The target is a dTTP/UTP pyrophosphatase from the Terrabacteria group, or possibly one domain of it: MLILASSSPRRQLLLKKVVEDFSIRVPDYDERSLHLPPESLALEESKMKAYAVFSLHPQDEVLACDTTVVLKGEVLGKPKSEEDAIAMLLRESGQWQTVLSGYTYLRKGKEISRTVATKVLFNPLSEEQIREYVATKKPLDKAGAYGIQDDYPLIASIQGSFDNVMGLPTEALIKHVKPFLRTK

The starting design is a 72-residue minibinder: MELEELLKEYRDSKEFYERMAKFFKKQMKQNPEKRAELKRNYEALKADFKEDSEEYERLIAEAAERERRRRQ

The site combines a helical face of the target, running from Met48 to Leu56, the loop after it, and a strand-and-loop segment from Leu106 to Glu111. The target's Asp28 is also within reach. Two binder helices cover this surface, the first bringing mostly nonpolar side chains and the second a more polar mix.

All structures here are models, and every binding outcome is predicted from them rather than measured. Each mutant is built on the best design so far, the baseline, and compared with it.

## Mutant 1: position 41

The replacement p.Asn41Lys changes a second-helix residue that hydrogen-bonds to the backbone of target Ser55 and rests against Pro58. The mutant scores far below the baseline, and modelling finds no reliable placement for it. A long, charged lysine probably cannot reproduce the short amide's close fit to the backbone.

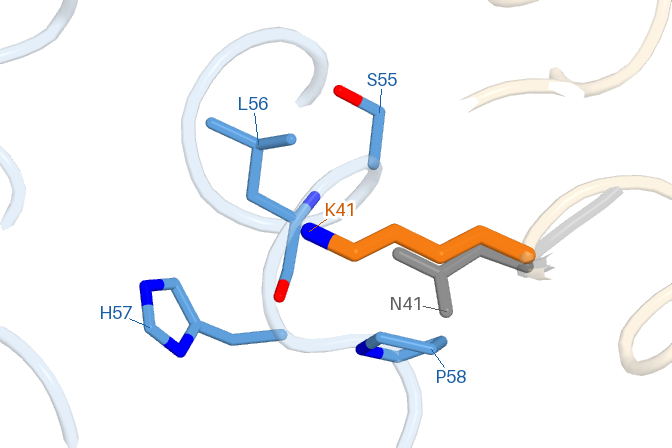
The p.Asn41Lys mutant laid onto the earlier design's pose near Ser55 and Pro58, with the old side chain gray, the new one orange and target residues blue. Each close-up shows one of several predicted models, with close polar atoms joined by dashes; the description keeps to bonds found in a majority of the models.

## Mutant 2: positions 24 and 48

In p.Phe24Val + p.Asp48Glu, the original first-helix ring lies against target Ser55, while the second-helix aspartate forms a salt bridge with Lys108. A weaker binder is expected, with an uncertain pose. Valine covers less surface and glutamate moves the charge outward, so either could be responsible.

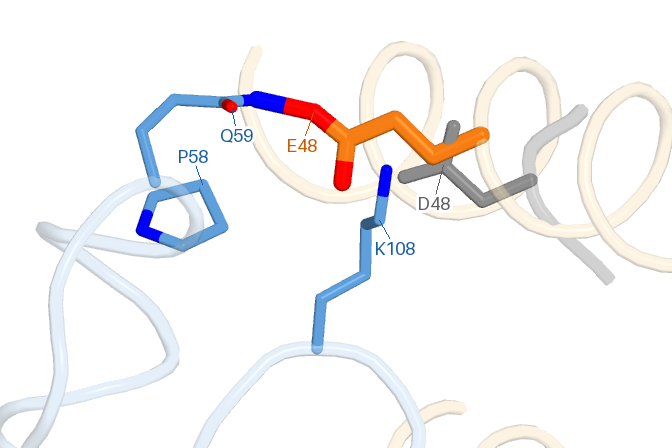
The p.Asp48Glu replacement near target Pro58, Gln59 and Lys108.

## Mutant 3: positions 16 and 37

Next is p.Phe16Tyr + p.Glu37Asp. The binder's Phe16 touches target Phe54, Gly109 and Glu111, and its Glu37 leans on Leu56. By the score, this mutant is far inferior, and it cannot be docked with confidence. The added hydroxyl may crowd its surroundings, or the shorter acid may lose its reach.

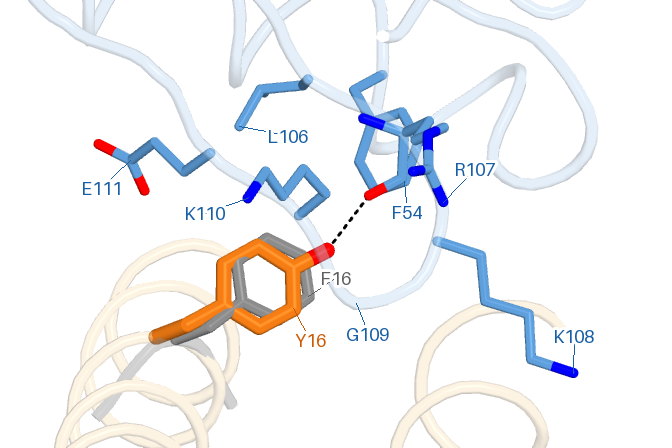
The p.Phe16Tyr replacement beside target Phe54 and residues Leu106 to Glu111.

## Mutant 4: position 37

Here p.Glu37Asp comes alone, shortening the side chain that meets target Leu56. It scores below the baseline. Asp37 makes no lasting contact, and binder Phe16 loses touch with Glu111. Glutamate's extra methylene likely supplies packing against the leucine. The drop is smaller than in mutant 3, suggesting that Tyr16 carries a cost of its own there.

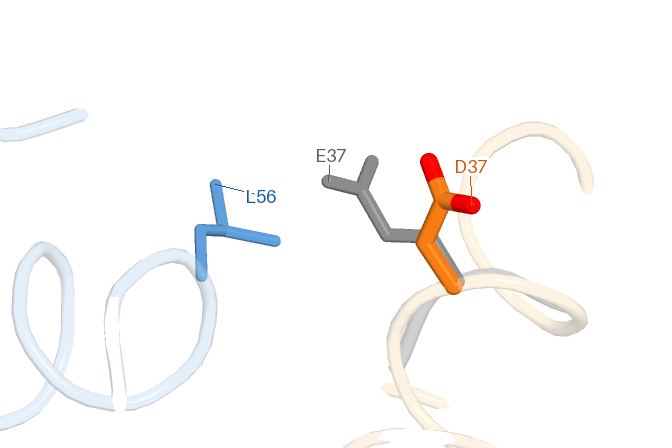
The p.Glu37Asp replacement beside target Leu56.

## Mutant 5: position 24

With p.Phe24Asp, a small acid takes the place of the ring on target Ser55. The mutant is expected to be a weaker binder, and its position on the target is unresolved. Both valine and aspartate here appear in lower-scoring designs, which suggests a preference for a large nonpolar side chain.

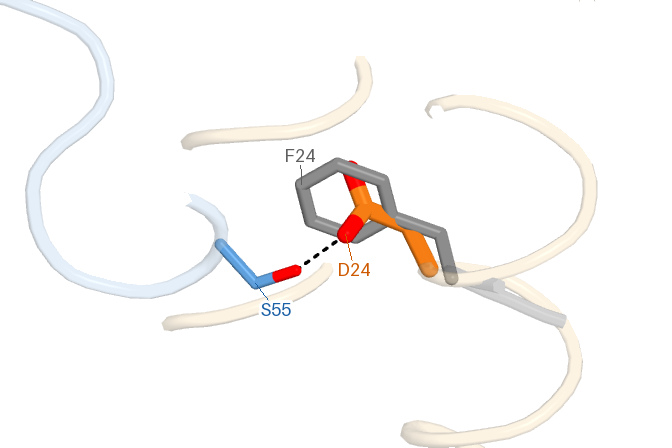
The p.Phe24Asp replacement beside target Ser55.

## Mutant 6: position 48

On its own, p.Asp48Glu lengthens the acid that packs and pairs with target Lys108. The result is inferior by the score, with no dependable pose. Since the charge is unchanged, the geometry of the pairing probably matters. This replacement could also account for the decline in mutant 2.

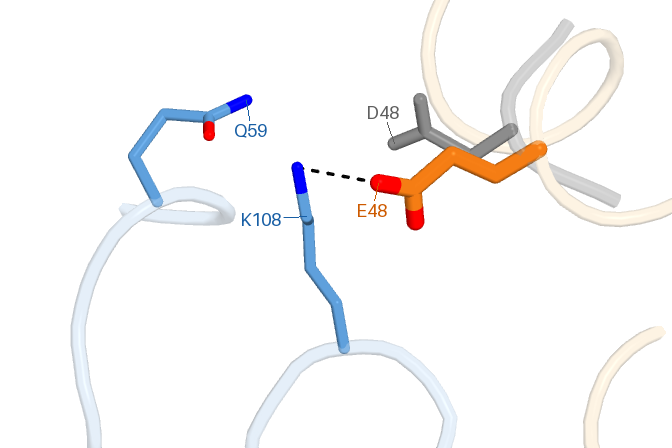
The p.Asp48Glu replacement with target Gln59 and Lys108.

## Mutant 7: position 23

The replacement p.Phe23Ile removes a first-helix ring that spans target Met48, Tyr51, Ala52 and Ser55. This mutant scores above the baseline and takes over that role.

Ile23 touches only Tyr51. Elsewhere, binder Phe16 and Leu45 gain contact with Lys108 and binder Lys34 reaches Leu56, while Phe16 leaves Glu111. The contacts at position 23 do not explain the gain, though the smaller side chain may let the helices settle differently.

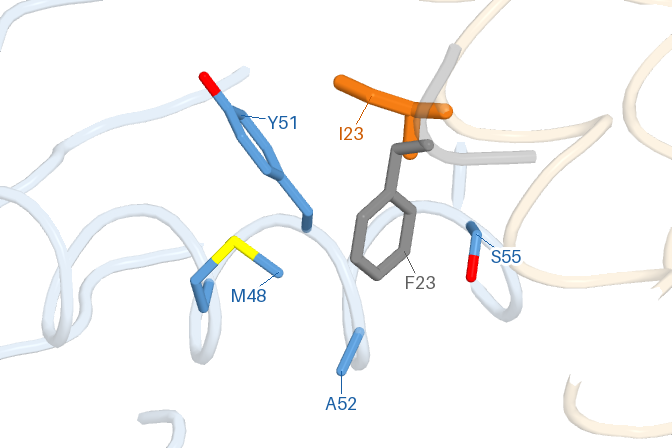
The p.Phe23Ile replacement against target Met48, Tyr51, Ala52 and Ser55.

## Mutant 8: position 16

In p.Phe16Ile, the outgoing ring now sits among target Phe54, Leu106, Lys108 and Gly109. A much weaker binder is expected. Ile16 touches only Glu111, and binder Leu45 loses Lys108. Together with the tyrosine result, this suggests a spot suited to a flat, entirely nonpolar ring.

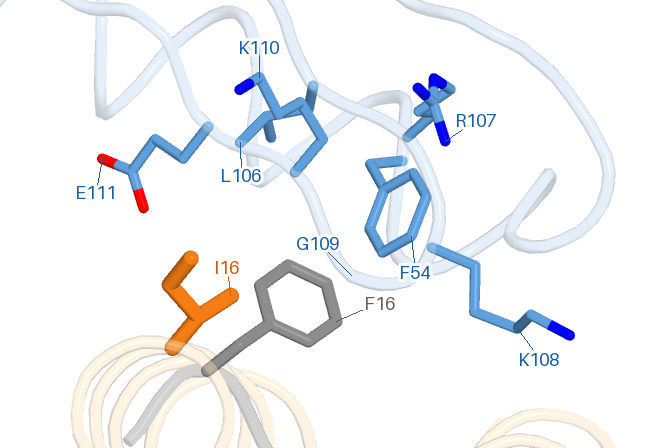
The p.Phe16Ile replacement beside target Phe54 and residues Leu106 to Glu111.

## Mutant 9: positions 2 and 44

The pair p.Glu2Thr + p.Ala44Gln alters a loop residue near the binder's N-terminus and a second-helix residue, neither in regular contact with the target. The mutant is superior by the score, and both replacements carry forward. Thr2 makes no stable contact and Gln44 only grazes target Gln59, so the contacts offer little explanation and neither can be given the credit.

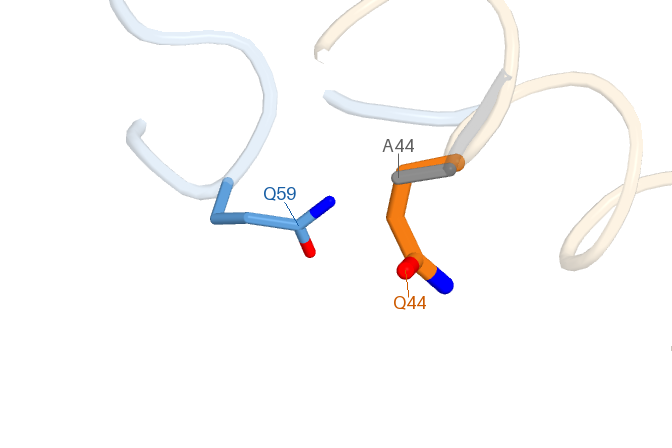
The p.Ala44Gln replacement near target Gln59.

## Mutant 10: positions 17 and 45

In p.Tyr17Phe + p.Leu45Gln, the binder's tyrosine brushes target Lys108 and Gly109, and its leucine packs against Pro58 and Lys108. The pair scores far below the baseline and yields no convincing pose. Losing the hydroxyl or making a greasy contact polar could each hurt.

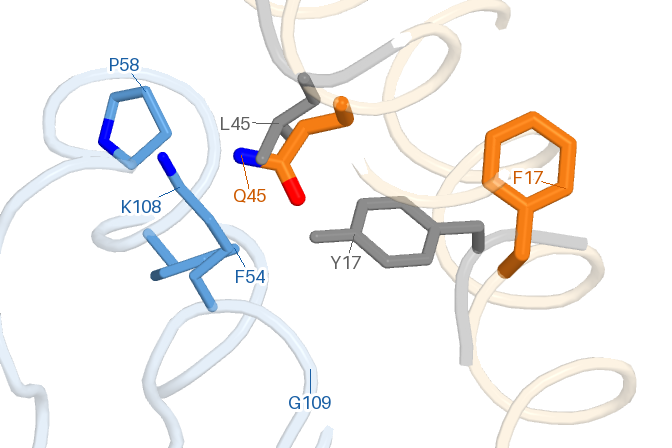
The p.Tyr17Phe + p.Leu45Gln replacements near target Phe54, Pro58, Lys108 and Gly109.

## Mutant 11: positions 23 and 38

The replacements p.Ile23Leu + p.Leu38Asn affect the first helix's contact with target Tyr51 and the second helix's contact with Ser55 and Leu56. This is expected to be a far weaker binder, and its docking is uncertain. A polar asparagine seems a poor partner for Leu56, but the altered branching at position 23 may contribute too.

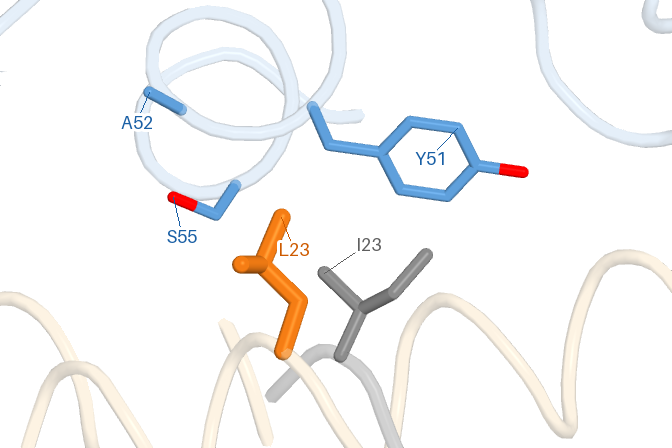
The p.Ile23Leu replacement beside target Tyr51, Ala52 and Ser55.

## Mutant 12: positions 12 and 23

Now comes p.Asp12Glu + p.Ile23Tyr, both in the first helix. Asp12 has no persistent target contact, while Ile23 rests on Tyr51. A stronger binder is expected, and it becomes the baseline with both replacements.

Tyr23 covers target Tyr51, Ala52 and Ser55 and hydrogen-bonds to the Ala52 backbone. Binder Tyr17 settles onto Gly109, Leu45 trades Lys108 for Phe54, and Lys34 leaves Leu56. A close approach of like charges, binder Glu33 and target Asp28, also disappears. Because Glu12 stays clear of the target, the tyrosine's combination of packing and hydrogen bonding is the likelier cause, although it is not tested alone.

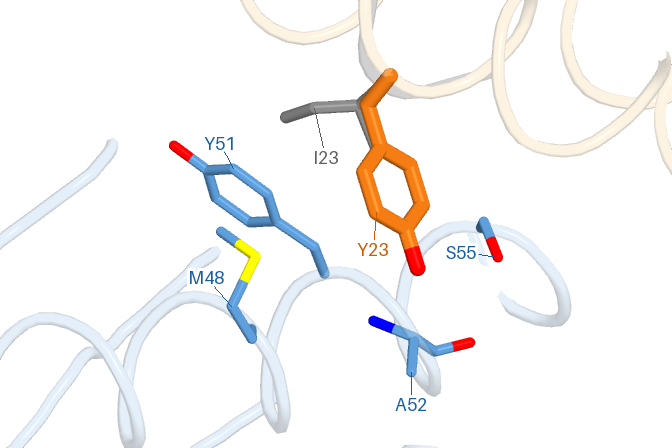
The p.Ile23Tyr replacement against target Met48, Tyr51, Ala52 and Ser55.

## Mutant 13: position 23

With p.Tyr23His, a smaller, more polar ring replaces the one covering target Tyr51, Ala52 and Ser55. The score falls far below the baseline's. His23 packs only against Tyr51 and hydrogen-bonds to that residue's backbone instead of Ala52's. Binder Leu45 loses Phe54, while Lys34 regains Leu56.

A backbone hydrogen bond alone is apparently not enough. Isoleucine also touches only Tyr51 yet improves on the starting phenylalanine, so histidine's polarity may matter as much as its size.

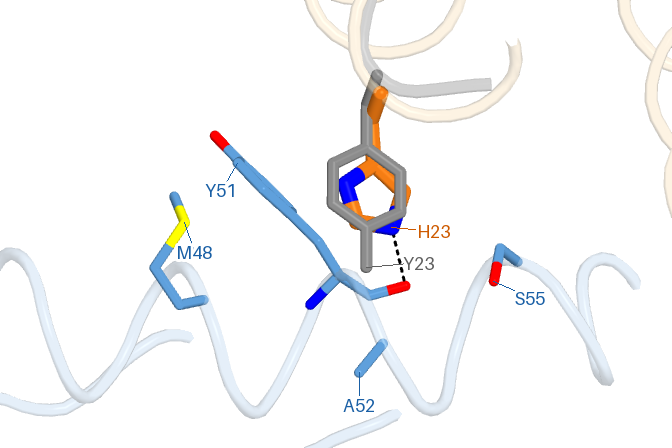
The p.Tyr23His replacement against target Met48, Tyr51, Ala52 and Ser55.

## Mutant 14: positions 23 and 34

The combination p.Tyr23His + p.Lys34Ala repeats that ring swap and removes the second-helix lysine that forms a salt bridge with target Asp28. It is far inferior by the score. His23 keeps only its packing on Tyr51, Ala34 just skims Leu56, and binder Leu45 again loses Phe54. Histidine alone already causes a large drop, so the salt bridge's value remains unclear.

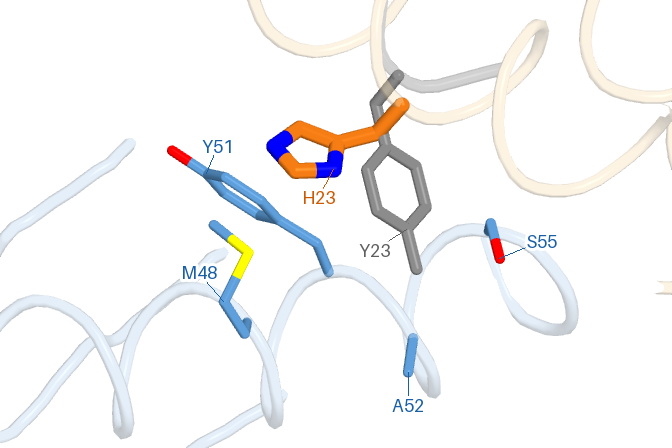
The p.Tyr23His replacement in the double mutant, with target Met48, Tyr51, Ala52 and Ser55.

## Mutant 15: positions 38 and 48

In p.Leu38Tyr + p.Asp48Asn, the binder's leucine lies on target Ser55 and Leu56, and its aspartate pairs with Lys108 and hydrogen-bonds to Gln59. The mutant is expected to be a much weaker binder, and no trustworthy pose emerges. Tyrosine may be too bulky, and neutral asparagine cannot form a salt bridge, but their effects cannot be separated.

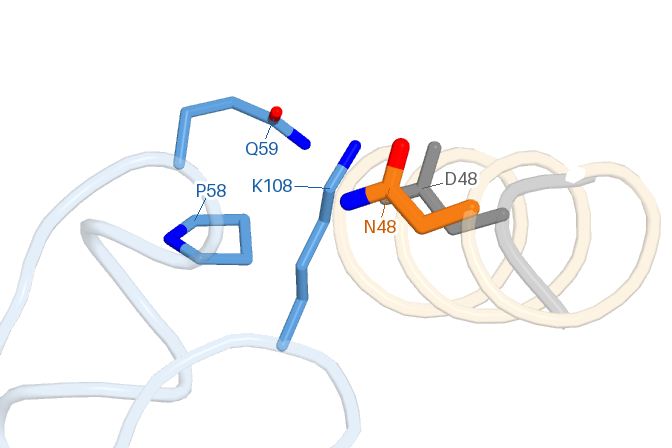
The p.Asp48Asn replacement near target Pro58, Gln59 and Lys108, with the mutant laid onto the earlier design's pose.

## Mutant 16: positions 19 and 23

The replacements p.Arg19Met + p.Tyr23Phe remove two polar groups from the first helix: the charge paired with target Glu111 and the hydroxyl bonded to the Ala52 backbone. This mutant scores well below the baseline, a large drop.

Met19 packs against target Tyr51, and Phe23 still covers Tyr51, Ala52 and Ser55. Binder Phe16 loses Glu111, and Leu45 loses Phe54. Nonpolar packing apparently cannot make up for the two missing polar interactions, though their individual shares are unknown.

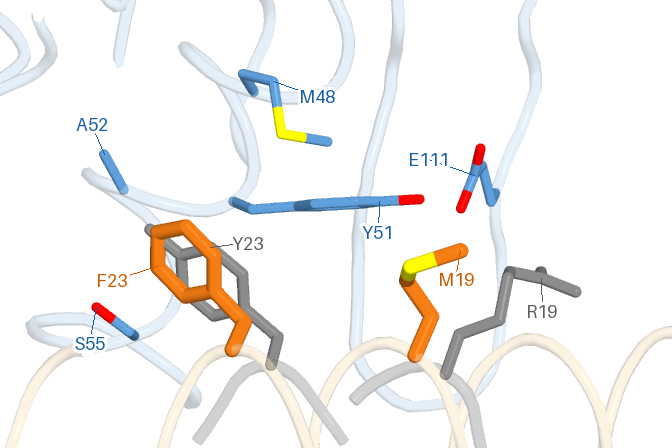
The p.Arg19Met + p.Tyr23Phe replacements with target Tyr51, Ala52, Ser55 and Glu111.

## The resulting design

The best design overall is mutant 12, which differs from the start by p.Glu2Thr + p.Asp12Glu + p.Phe23Tyr + p.Ala44Gln. It scores far above the starting design, and its interface is predicted with confidence.

Its sequence is: MTLEELLKEYRESKEFYERMAKYFKKQMKQNPEKRAELKRNYEQLKADFKEDSEEYERLIAEAAERERRRRQ

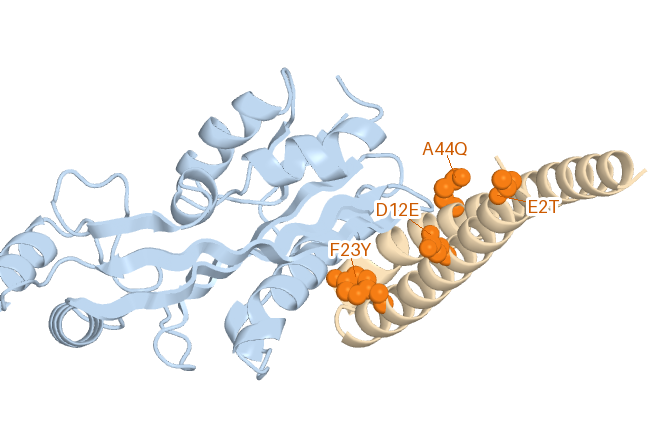
The whole final complex, with the target pale blue, the binder pale orange and the side chains that differ from the start as orange spheres.

## What the target wants

The predictions favor nonpolar coverage of the target's Tyr51, Phe54, Ser55 and Leu56. The binder supplies it through phenylalanines at 16 and 24, the untested Met20, and leucines at 38 and 45, although the leucines are changed only alongside other residues. At position 23, the best design has a tyrosine that both packs along the target helix and bonds to its backbone.

Around this core, they favor polar side chains with the appropriate reach: Asn41 for the Ser55 backbone, Glu37 long enough to lie on Leu56, and the short Asp48 for Lys108 and Gln59. The best design also pairs Arg19 with target Glu111 and Lys34 with Asp28, and bonds Tyr17 to the Gly109 backbone, but no mutant isolates those contributions.

The clearest choices to avoid are isoleucine at 16, histidine at 23 and lysine at 41, followed by aspartate at 24 or 37 and glutamate at 48. Even with the charge preserved, one methylene more or less can weaken predicted binding to this target.